Biochemist: The target is a DUF4232 domain-containing protein from Nocardioides.

Target sequence: MSTTADRRPRRKALAALLVGILVATGCADAQEEPLRPTSTDGGPSEPAQDVPRPDVTFDVEVSPGSDAIAVSWSLTNTGDAPLMVVDRVPRASGASVAYDPEEAYVVGGDDGAVQVAQRLYDLPETDRMTWARLPRAGATELAPGDVLRRDLAVELPLRRSSPWGDDIGHGPIELPDPVTSVQFCLGVVAGEPEPSWGLDRTDGEVLLNHGGGAVAAQHVLCSDPIPLD

Starting nanobody: QVQLQESGGGLVQAGGSLRLSCAASERLSSLGPMGWFRQAPGREREFLAQINFITDSIYYAESVKDRTTISRDNAKNTVYLEMNNLNADDTGIYFCAAKKPSGRTLNEKYDYWGQGTQVTVSS

Computed backbone of the complex, before any changes:
């Protein structure tokens, strides 16, 4: 039996939100309204962000298909300072690692939600593991007035992909079953680089650490959630 | 298929150090995460350390983090485990293991295992 106001308003809010979904461009913030414990996976039910939104225009289209979820996004820097856009995710490339703008992380959240993302994630909380070398993601510097555009796709059925791996000492972490919605999120880092960011400009790559100071300077921009049936 | 061969075990005095090697039959970048485990007689296999080539991360079991180092040499297709300040509880068979290179998986088991190398710590 539905016994809480959140369950009842969710049903009522879904009816109202179906009418008013077009109004809530900040639906990503509304997804964070449930007061949940810290997510083990960093997906759509993350706490509200402390980092102010940078001056940007973010356009994103998430298009579920039969074999893949396609994502197309663009970001315009409308401010007066450069930004670092976390738009490249590591993959194996022969004997090496490529930071690939067509790759994305795939992590789970509450209530069947999944996040497809190009972003940095916080260090996970665990009493079982200690990271001696943090994983990294690639970034693109975006000058004031410039536009960055990416197209990518993640294969269906969705498979979890996290910078922290499959298991942080408490057994395998899995995506929700069933997956009922998906959103895309993009990380944008602003401000003066600090050593804790792990900034590395070697070999033509611009790399930043997950779990470090760059996360504290990151604002995460998300699409509305898209139902999957 | 992928073969993993541990070496460097043997008798070590308490307070001493060990350095184990795990040679892989394929390039490390063609494997998923690689890790070290140990097993004392009558006990379950215990995780010690993992290196993930794809995420470029390294992590350790909390119980041994202060005295353990995992490292790699890509040119030699070799992963190393160094452990300092050994005591009798460190006695056991040490195993190297690797996961399939899927990048993502719901399967959290290591697919490939070495035969193990015995480490005995004497007082």
């Amino acid at each position: 039996m539905s016994t809480t106001a959140d369950r009842r308003p969710r049903r009522k809010a879904l009816a109202a939100l179906l009418v008013g979904i077009l109004v809530a461009t900040g639906c990503a913030d509304a997804q964070e309204e449930p007061l949940r414990p810290t997510s083990t996976d960093g997906g759509p039910s993350e706490p509200a962000q402390d980092v102010p939104r940078p001056d940007v225009t973010f356009d994103v289209e998430v298009s579920p298909g039969s074999d893949a979820i396609a994502v197309s996004w663009s970001l315009t820097n409308t401010g007066d300072a450069p930004l670092m856009v976390v738009d490249r995710v590591p993959r194996a490339s022969g004997a090496s690692v490529a930071y690939d703008p067509e790759e994305a992380y795939v992590v789970g959240g509450d209530d069947g939600a999944v996040q497809v993302a190009q972003r940095l994630y916080d260090l996970p909380e665990t009493d079982r593991m200690t990271w001696a070398r943090l994983p990294r993601a690639g970034a693109t510097e975006l000058a004031p007035g410039d536009v960055l555009r990416r197209d990518l796709a993640v294969e269906l059925p969705l498979r979890r992909s996290s910078p922290w791996g499959d298991d942080i000492g408490h057994g395998p972490i899995e995506l929700p079953d069933p997956v009922t919605s998906v959103q895309f999120c993009l990380g944008v880092v602003a401000g003066e680089p600090e050593p804790s960011w792990g900034l590395d400009r070697t070999d033509g790559e611009v790399l930043l650490n997950h779990g470090g100071g760059a996360v504290a300077a990151q604002h995460v921009l998300c699409s509305d959630p898209i139902p999957l049936d | 298929q992928v073969q993993l061969q541990e070496s460097g075990g043997g008798l070590v005095q308490a307070g001493g150090s060990l350095r184990l090697s795990c040679a892989a039959s394929e390039r490390l970048s063609s494997l998923g995460p690689m890790g070290w485990f140990r097993q004392a007689p009558g006990r379950e296999r215990e995780f010690l350390a993992q290196i993930n080539f794809i995420t470029d991360s390294i992590y350790y079991a909390e119980s041994v983090k202060d005295r353990t180092t995992i490292s790699r040499d890509n040119a030699k297709n070799t992963v190393y485990l160094e452990m300092n300040n050994l005591n009798a509880d460190d006695t056991g068979i040490y195993f190297c293991a690797a996961k399939k290179p899927s990048g993502r998986t719901l399967n959290e088991k290591y697919d490939y295992w070495g035969q193990g190398t015995q480490v005995t710590v004497s007082s």

Structural biologist: Every structure and binding outcome here is computed, not measured.

Biochemist: Numbering sequentially, the first trial makes Asp56His in CDR2 and Thr105Phe in CDR3. Asp56 forms salt bridges with target Arg133 and Arg136, while Thr105 grazes target Asp166. Is this a poorer binder than the start?

Structural biologist: No, it is predicted to bind better and becomes the current lead. The pose shifts: His56 packs against and hydrogen-bonds with both arginines, and Phe105 rests on target Arg159. Rings stack well on arginine, so either swap could be responsible.

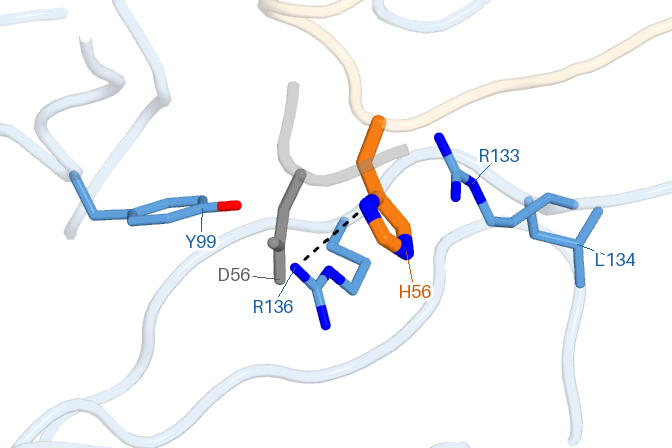
Asp56His near target Arg133 and Arg136, with the old side chain gray, the new orange and target residues blue. Each close-up shows one of several predicted models, with close polar atoms joined by dashes; only those that persist from model to model count as bonds in the text.

Biochemist: Glu108 in CDR3 lies against target Gly165. Where does Glu108Arg stand relative to the current lead?

Structural biologist: Far behind in predicted binding, with no reliable pose. Arginine might seem suited to nearby target Asp166, so the contacts leave this unexplained.

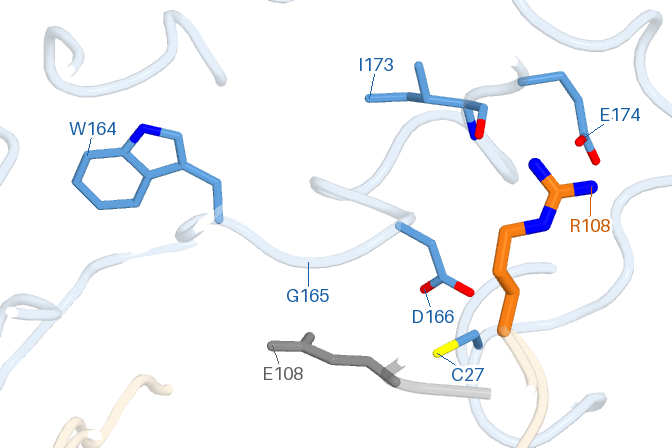
Glu108Arg overlaid on the earlier pose, near target Gly165 and Asp166.

Biochemist: Phe53 in CDR2 only brushes target Val97. If I order Phe53Asn, should I expect better or worse binding?

Structural biologist: Much better, by prediction, and it becomes the current lead. Asn53 also just brushes Val97, so no new contact explains the gain. Shedding a bulky ring may let the loop settle.

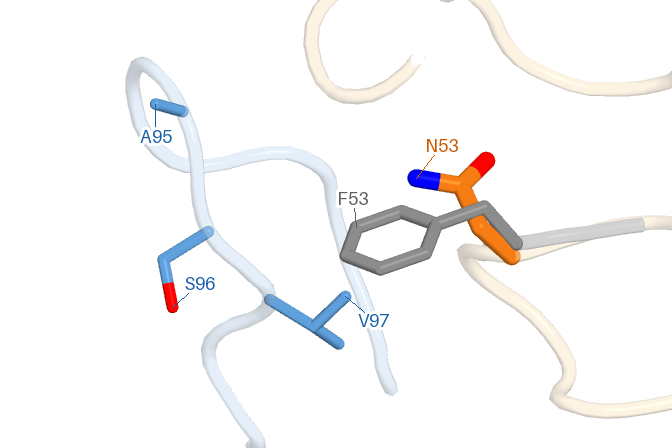
Phe53Asn beside target Ala95, Ser96 and Val97.

Biochemist: Thr55 pairs backbones with target Arg136, and His56 holds Arg133 and Arg136. Does Thr55Tyr with His56Tyr weaken binding?

Structural biologist: Yes, the predicted loss is large, and no convincing pose emerges. Two adjacent tyrosines may crowd this stretch of CDR2, though either alone could be at fault.

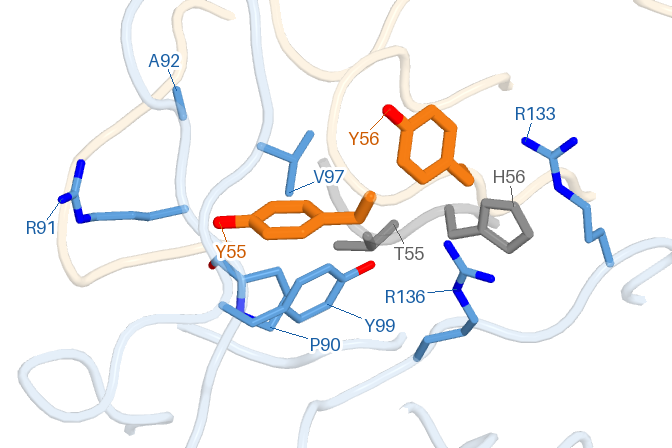
Thr55Tyr and His56Tyr overlaid on the earlier pose, near target Arg133 and Arg136.

Biochemist: In CDR3, Gly103 has no steady contact and Phe105 leans on target Arg159. Where do Gly103Asn and Phe105Trp together place?

Structural biologist: Far behind the current lead in the modelling, without a dependable pose. The loop may need glycine's flexibility, or tryptophan may be too large.

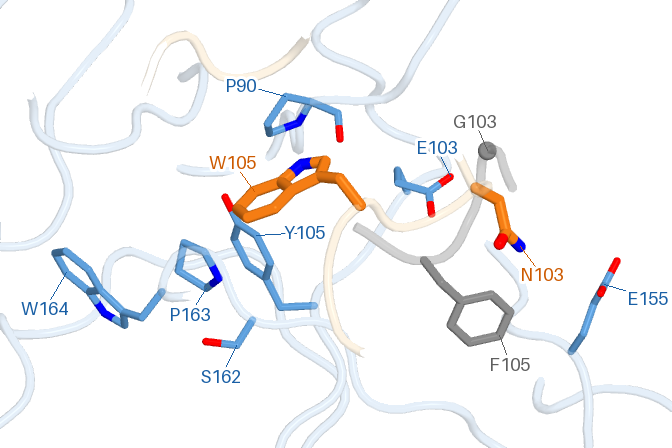
Gly103Asn and Phe105Trp overlaid on the earlier pose, near target Glu155 and Pro163.

Biochemist: Ile58 in CDR2 packs on target Ala132 and Arg133 and bonds to their backbone. Lys109 in CDR3 skims target Asp166. Is Ile58Pro with Lys109Arg better or worse?

Structural biologist: Much worse; predicted binding drops and the pose is uncertain. Proline lacks the amide hydrogen used in backbone pairing, making it the likelier culprit, although it isn't tested alone.

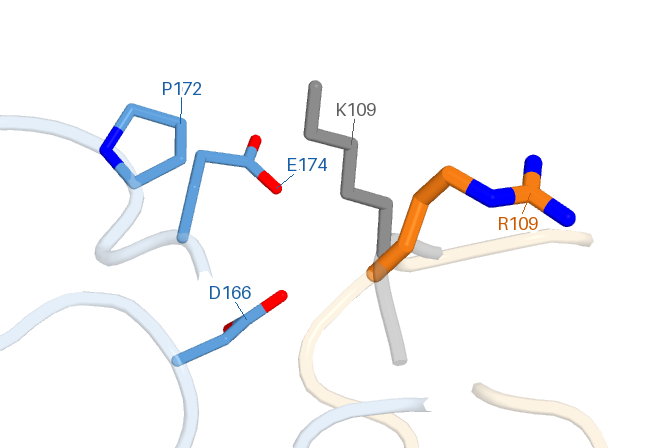
Lys109Arg overlaid on the earlier pose, near target Asp166 and Glu174.

Biochemist: Back to the binder's Gly103, which has no lasting partner. Is Gly103Arg a poorer binder?

Structural biologist: Yes, far poorer by prediction. The new arginine forms a salt bridge with target Glu103 but presses against positively charged target Arg91, and the binder's Arg104 loses its packing on Glu103. Repulsion may contribute, though lost flexibility would fit the asparagine variant too.

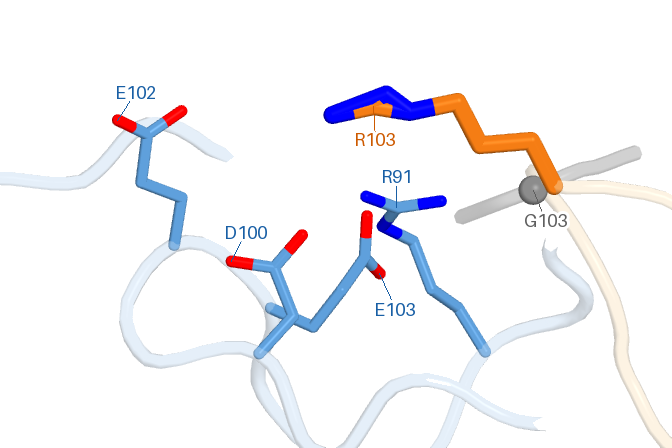
Gly103Arg near target Arg91 and Glu103.

Biochemist: Ile58 sits along target Ala132 and Arg133, and Phe105 on Arg159. Where does Ile58Tyr with Phe105Glu stand?

Structural biologist: Far behind in computed binding, with no trustworthy pose. Tyrosine could disturb the backbone pairing, while glutamate gives up ring packing despite complementing arginine's charge. Their effects can't be separated.

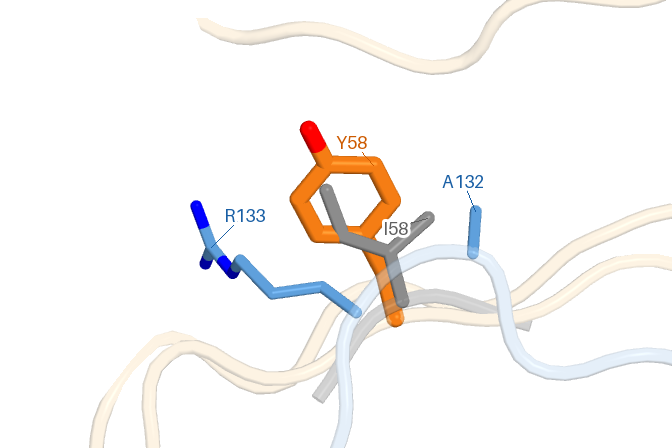
Ile58Tyr overlaid on the earlier pose, beside target Ala132 and Arg133.

Biochemist: Tyr59 in CDR2 covers target Met129 and Trp131, and Phe105 still meets Arg159. Would Tyr59Leu with Phe105Tyr bind better or worse?

Structural biologist: Better, the prediction says, so this becomes the current lead. Leu59 keeps both hydrophobic partners, and Tyr105 reaches target Ser161 as well as Arg159. A snugger leucine or the added hydroxyl could account for it.

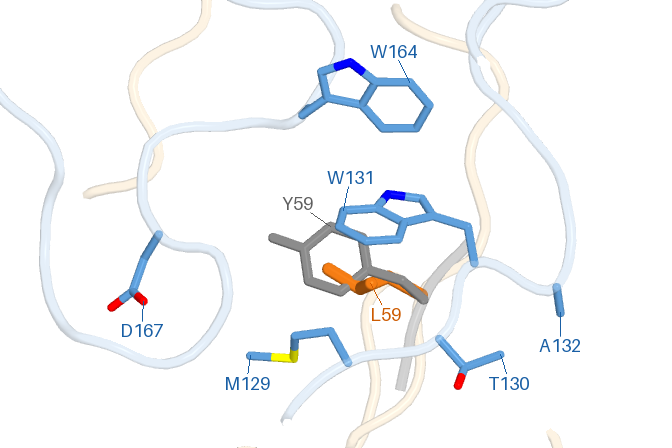
Tyr59Leu against target Met129 and Trp131.

Biochemist: Asn53 lightly touches target Val97, and Arg104 in CDR3 makes a salt bridge with target Glu103. Is Asn53Val with Arg104Lys poorer?

Structural biologist: No, it is predicted to be equivalent, so the current lead stays. Val53 still skims Val97, and Lys104 lies against target Glu155 instead. That suggests neither asparagine's polarity nor this particular salt bridge is essential.

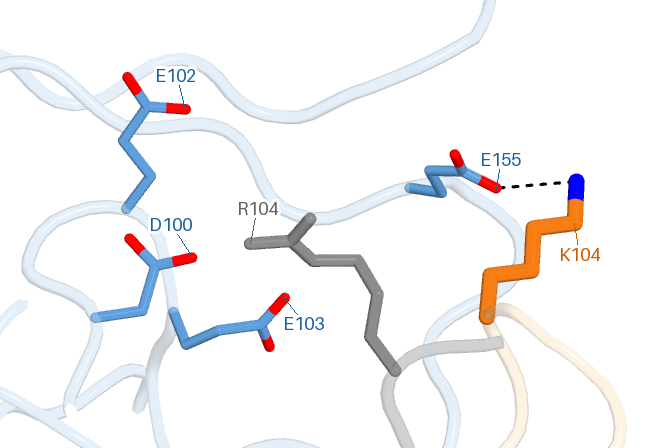
Arg104Lys near target Glu103 and Glu155.

Biochemist: His56 hydrogen-bonds to target Arg133 and packs against it and Arg136. Pro101 in CDR3 rests on target Ala92. Where does His56Glu with Pro101Ser land?

Structural biologist: Far behind in the predictions. Glu56 gains a salt bridge with Arg136 and contacts with target Val97 and Tyr99, but loses the packing on both arginines. Thr55's backbone bond disappears, and Ser101 hardly reaches Ala92. Charge pairing apparently can't offset these combined losses.

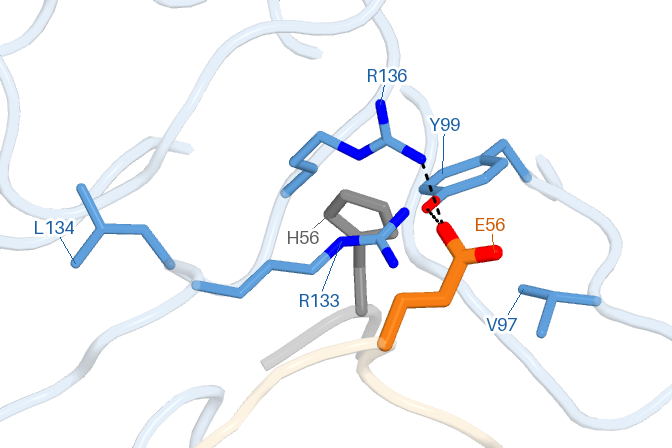
His56Glu among target Val97, Tyr99, Arg133 and Arg136.

Biochemist: Thr55 bonds to target Arg136 backbone to backbone. Is Thr55Ser better or worse?

Structural biologist: Neither; modelled binding is about the same, and the current lead keeps threonine. The pose shifts but the bond survives, probably because it doesn't need the methyl group.

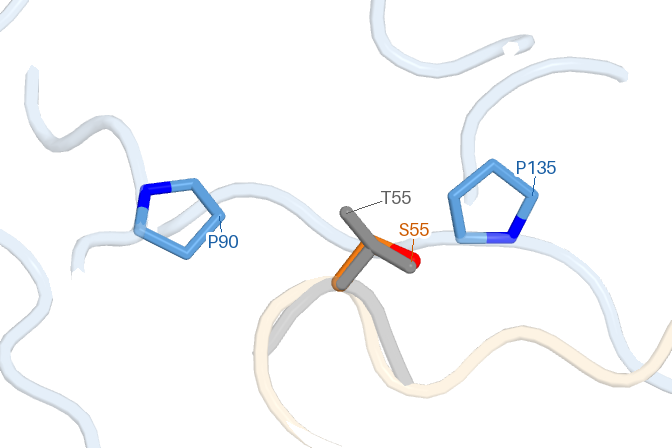
Thr55Ser near target Pro90 and Pro135, with the old binder overlaid on the new pose.

Biochemist: Ser29 in CDR1 touches target Ala95, and Leu59 lies on Met129 and Trp131. Does Ser29Phe with Leu59Tyr bind more poorly?

Structural biologist: Yes, predicted binding falls. Tyr59 retains both partners, but Phe29 finds no steady contact. The binder's Leu31 and Asn53 pick up contacts while Pro101 leaves target Ala92. This fits a preference for leucine at 59, though Phe29 could also be responsible.

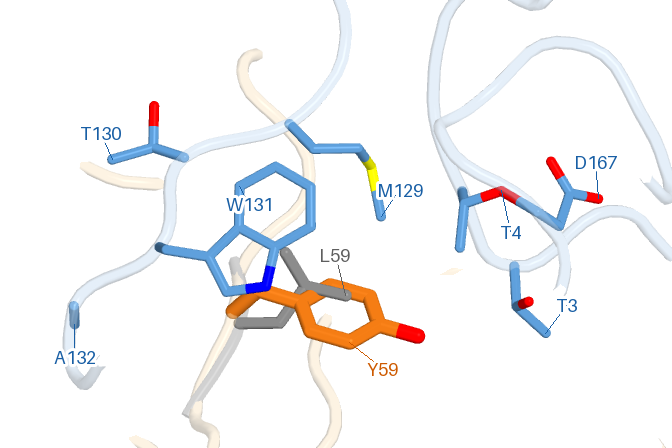
Leu59Tyr against target Met129 and Trp131.

Biochemist: With Ser29 on target Ala95 and Leu59 on Met129 and Trp131, where does Ser29Arg with Leu59His stand?

Structural biologist: Behind the current lead, as modelled. Both keep their partners and Thr55 gains packing on target Pro135, so the contacts don't explain the drop. Polar histidine may suit that hydrophobic patch less well.

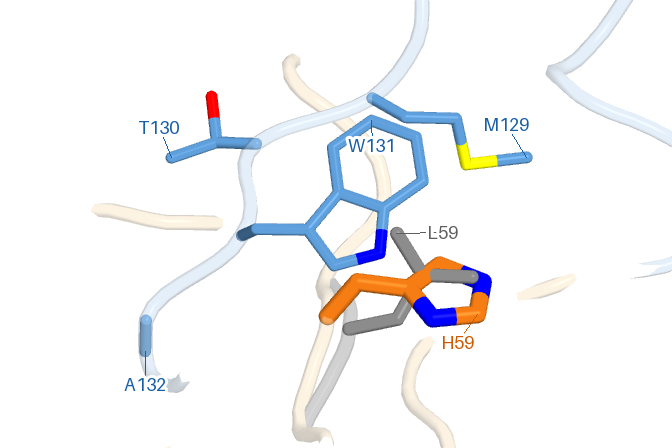
Leu59His against target Met129 and Trp131.

Biochemist: Would Ser29Met alone, at that same Ala95 contact, be better or worse?

Structural biologist: About the same in predicted binding, so serine stays. Methionine also packs on Ala95, and its extra length seems to add nothing.

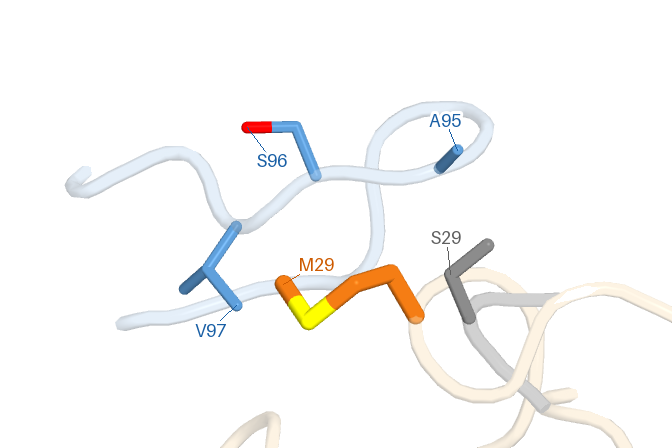
Ser29Met near target Ala95, Ser96 and Val97.

Biochemist: Ser29 meets target Ala95, while Leu106 in CDR3 grazes target Ser161, Ser162 and Asp166. Is Ser29Leu with Leu106Val poorer?

Structural biologist: No, it is computed to be equivalent and isn't kept. Leu29 holds Ala95 and Val106 has no steady contact, suggesting both positions are peripheral.

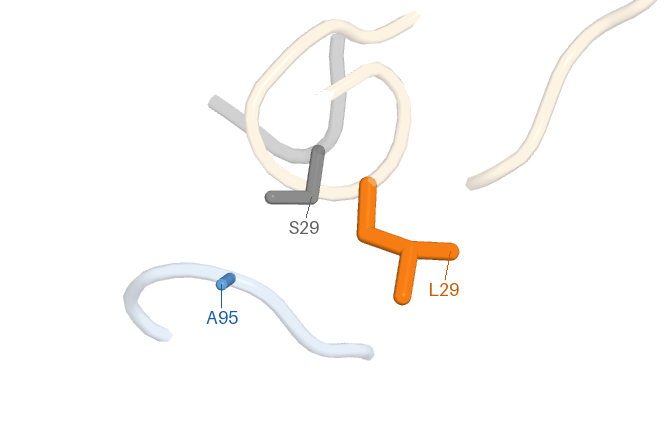
Ser29Leu beside target Ala95.

Biochemist: Which design is best overall?

Structural biologist: The current lead, carrying Phe53Asn, Asp56His, Tyr59Leu and Thr105Tyr. It has a confident modelled interface and is predicted to bind far better than the start.

Final sequence: QVQLQESGGGLVQAGGSLRLSCAASERLSSLGPMGWFRQAPGREREFLAQINNITHSILYAESVKDRTTISRDNAKNTVYLEMNNLNADDTGIYFCAAKKPSGRYLNEKYDYWGQGTQVTVSS

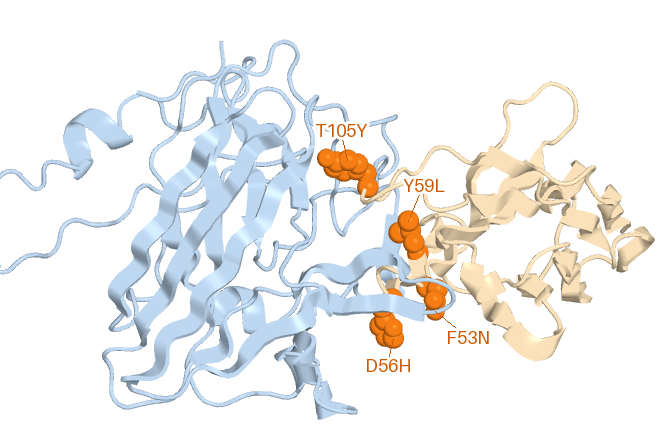
The final complex, target pale blue and binder pale orange, with changed side chains as orange spheres.

Biochemist: What does this target want from a binder?

Structural biologist: The predictions favor backbone pairing along target residues 128 to 136, supplied by the binder's Thr55, Ile58 and framework residues Tyr60 and Glu62. Around that, they favor histidine at 56 against Arg133 and Arg136, leucine at 59 on Met129 and Trp131, and phenylalanine or tyrosine at 105 on Arg159, although those preferences come from paired swaps. Ile54 and Pro101 add hydrophobic packing around target Ala92.

The models also prefer compact side chains at binder positions 53 and 55 and glycine at 103, while 29 tolerates serine, methionine or leucine. They argue against arginine at 103 or 108 and, less certainly, proline or tyrosine at 58. A new salt bridge is no guarantee of better predicted binding, especially when existing packing is lost.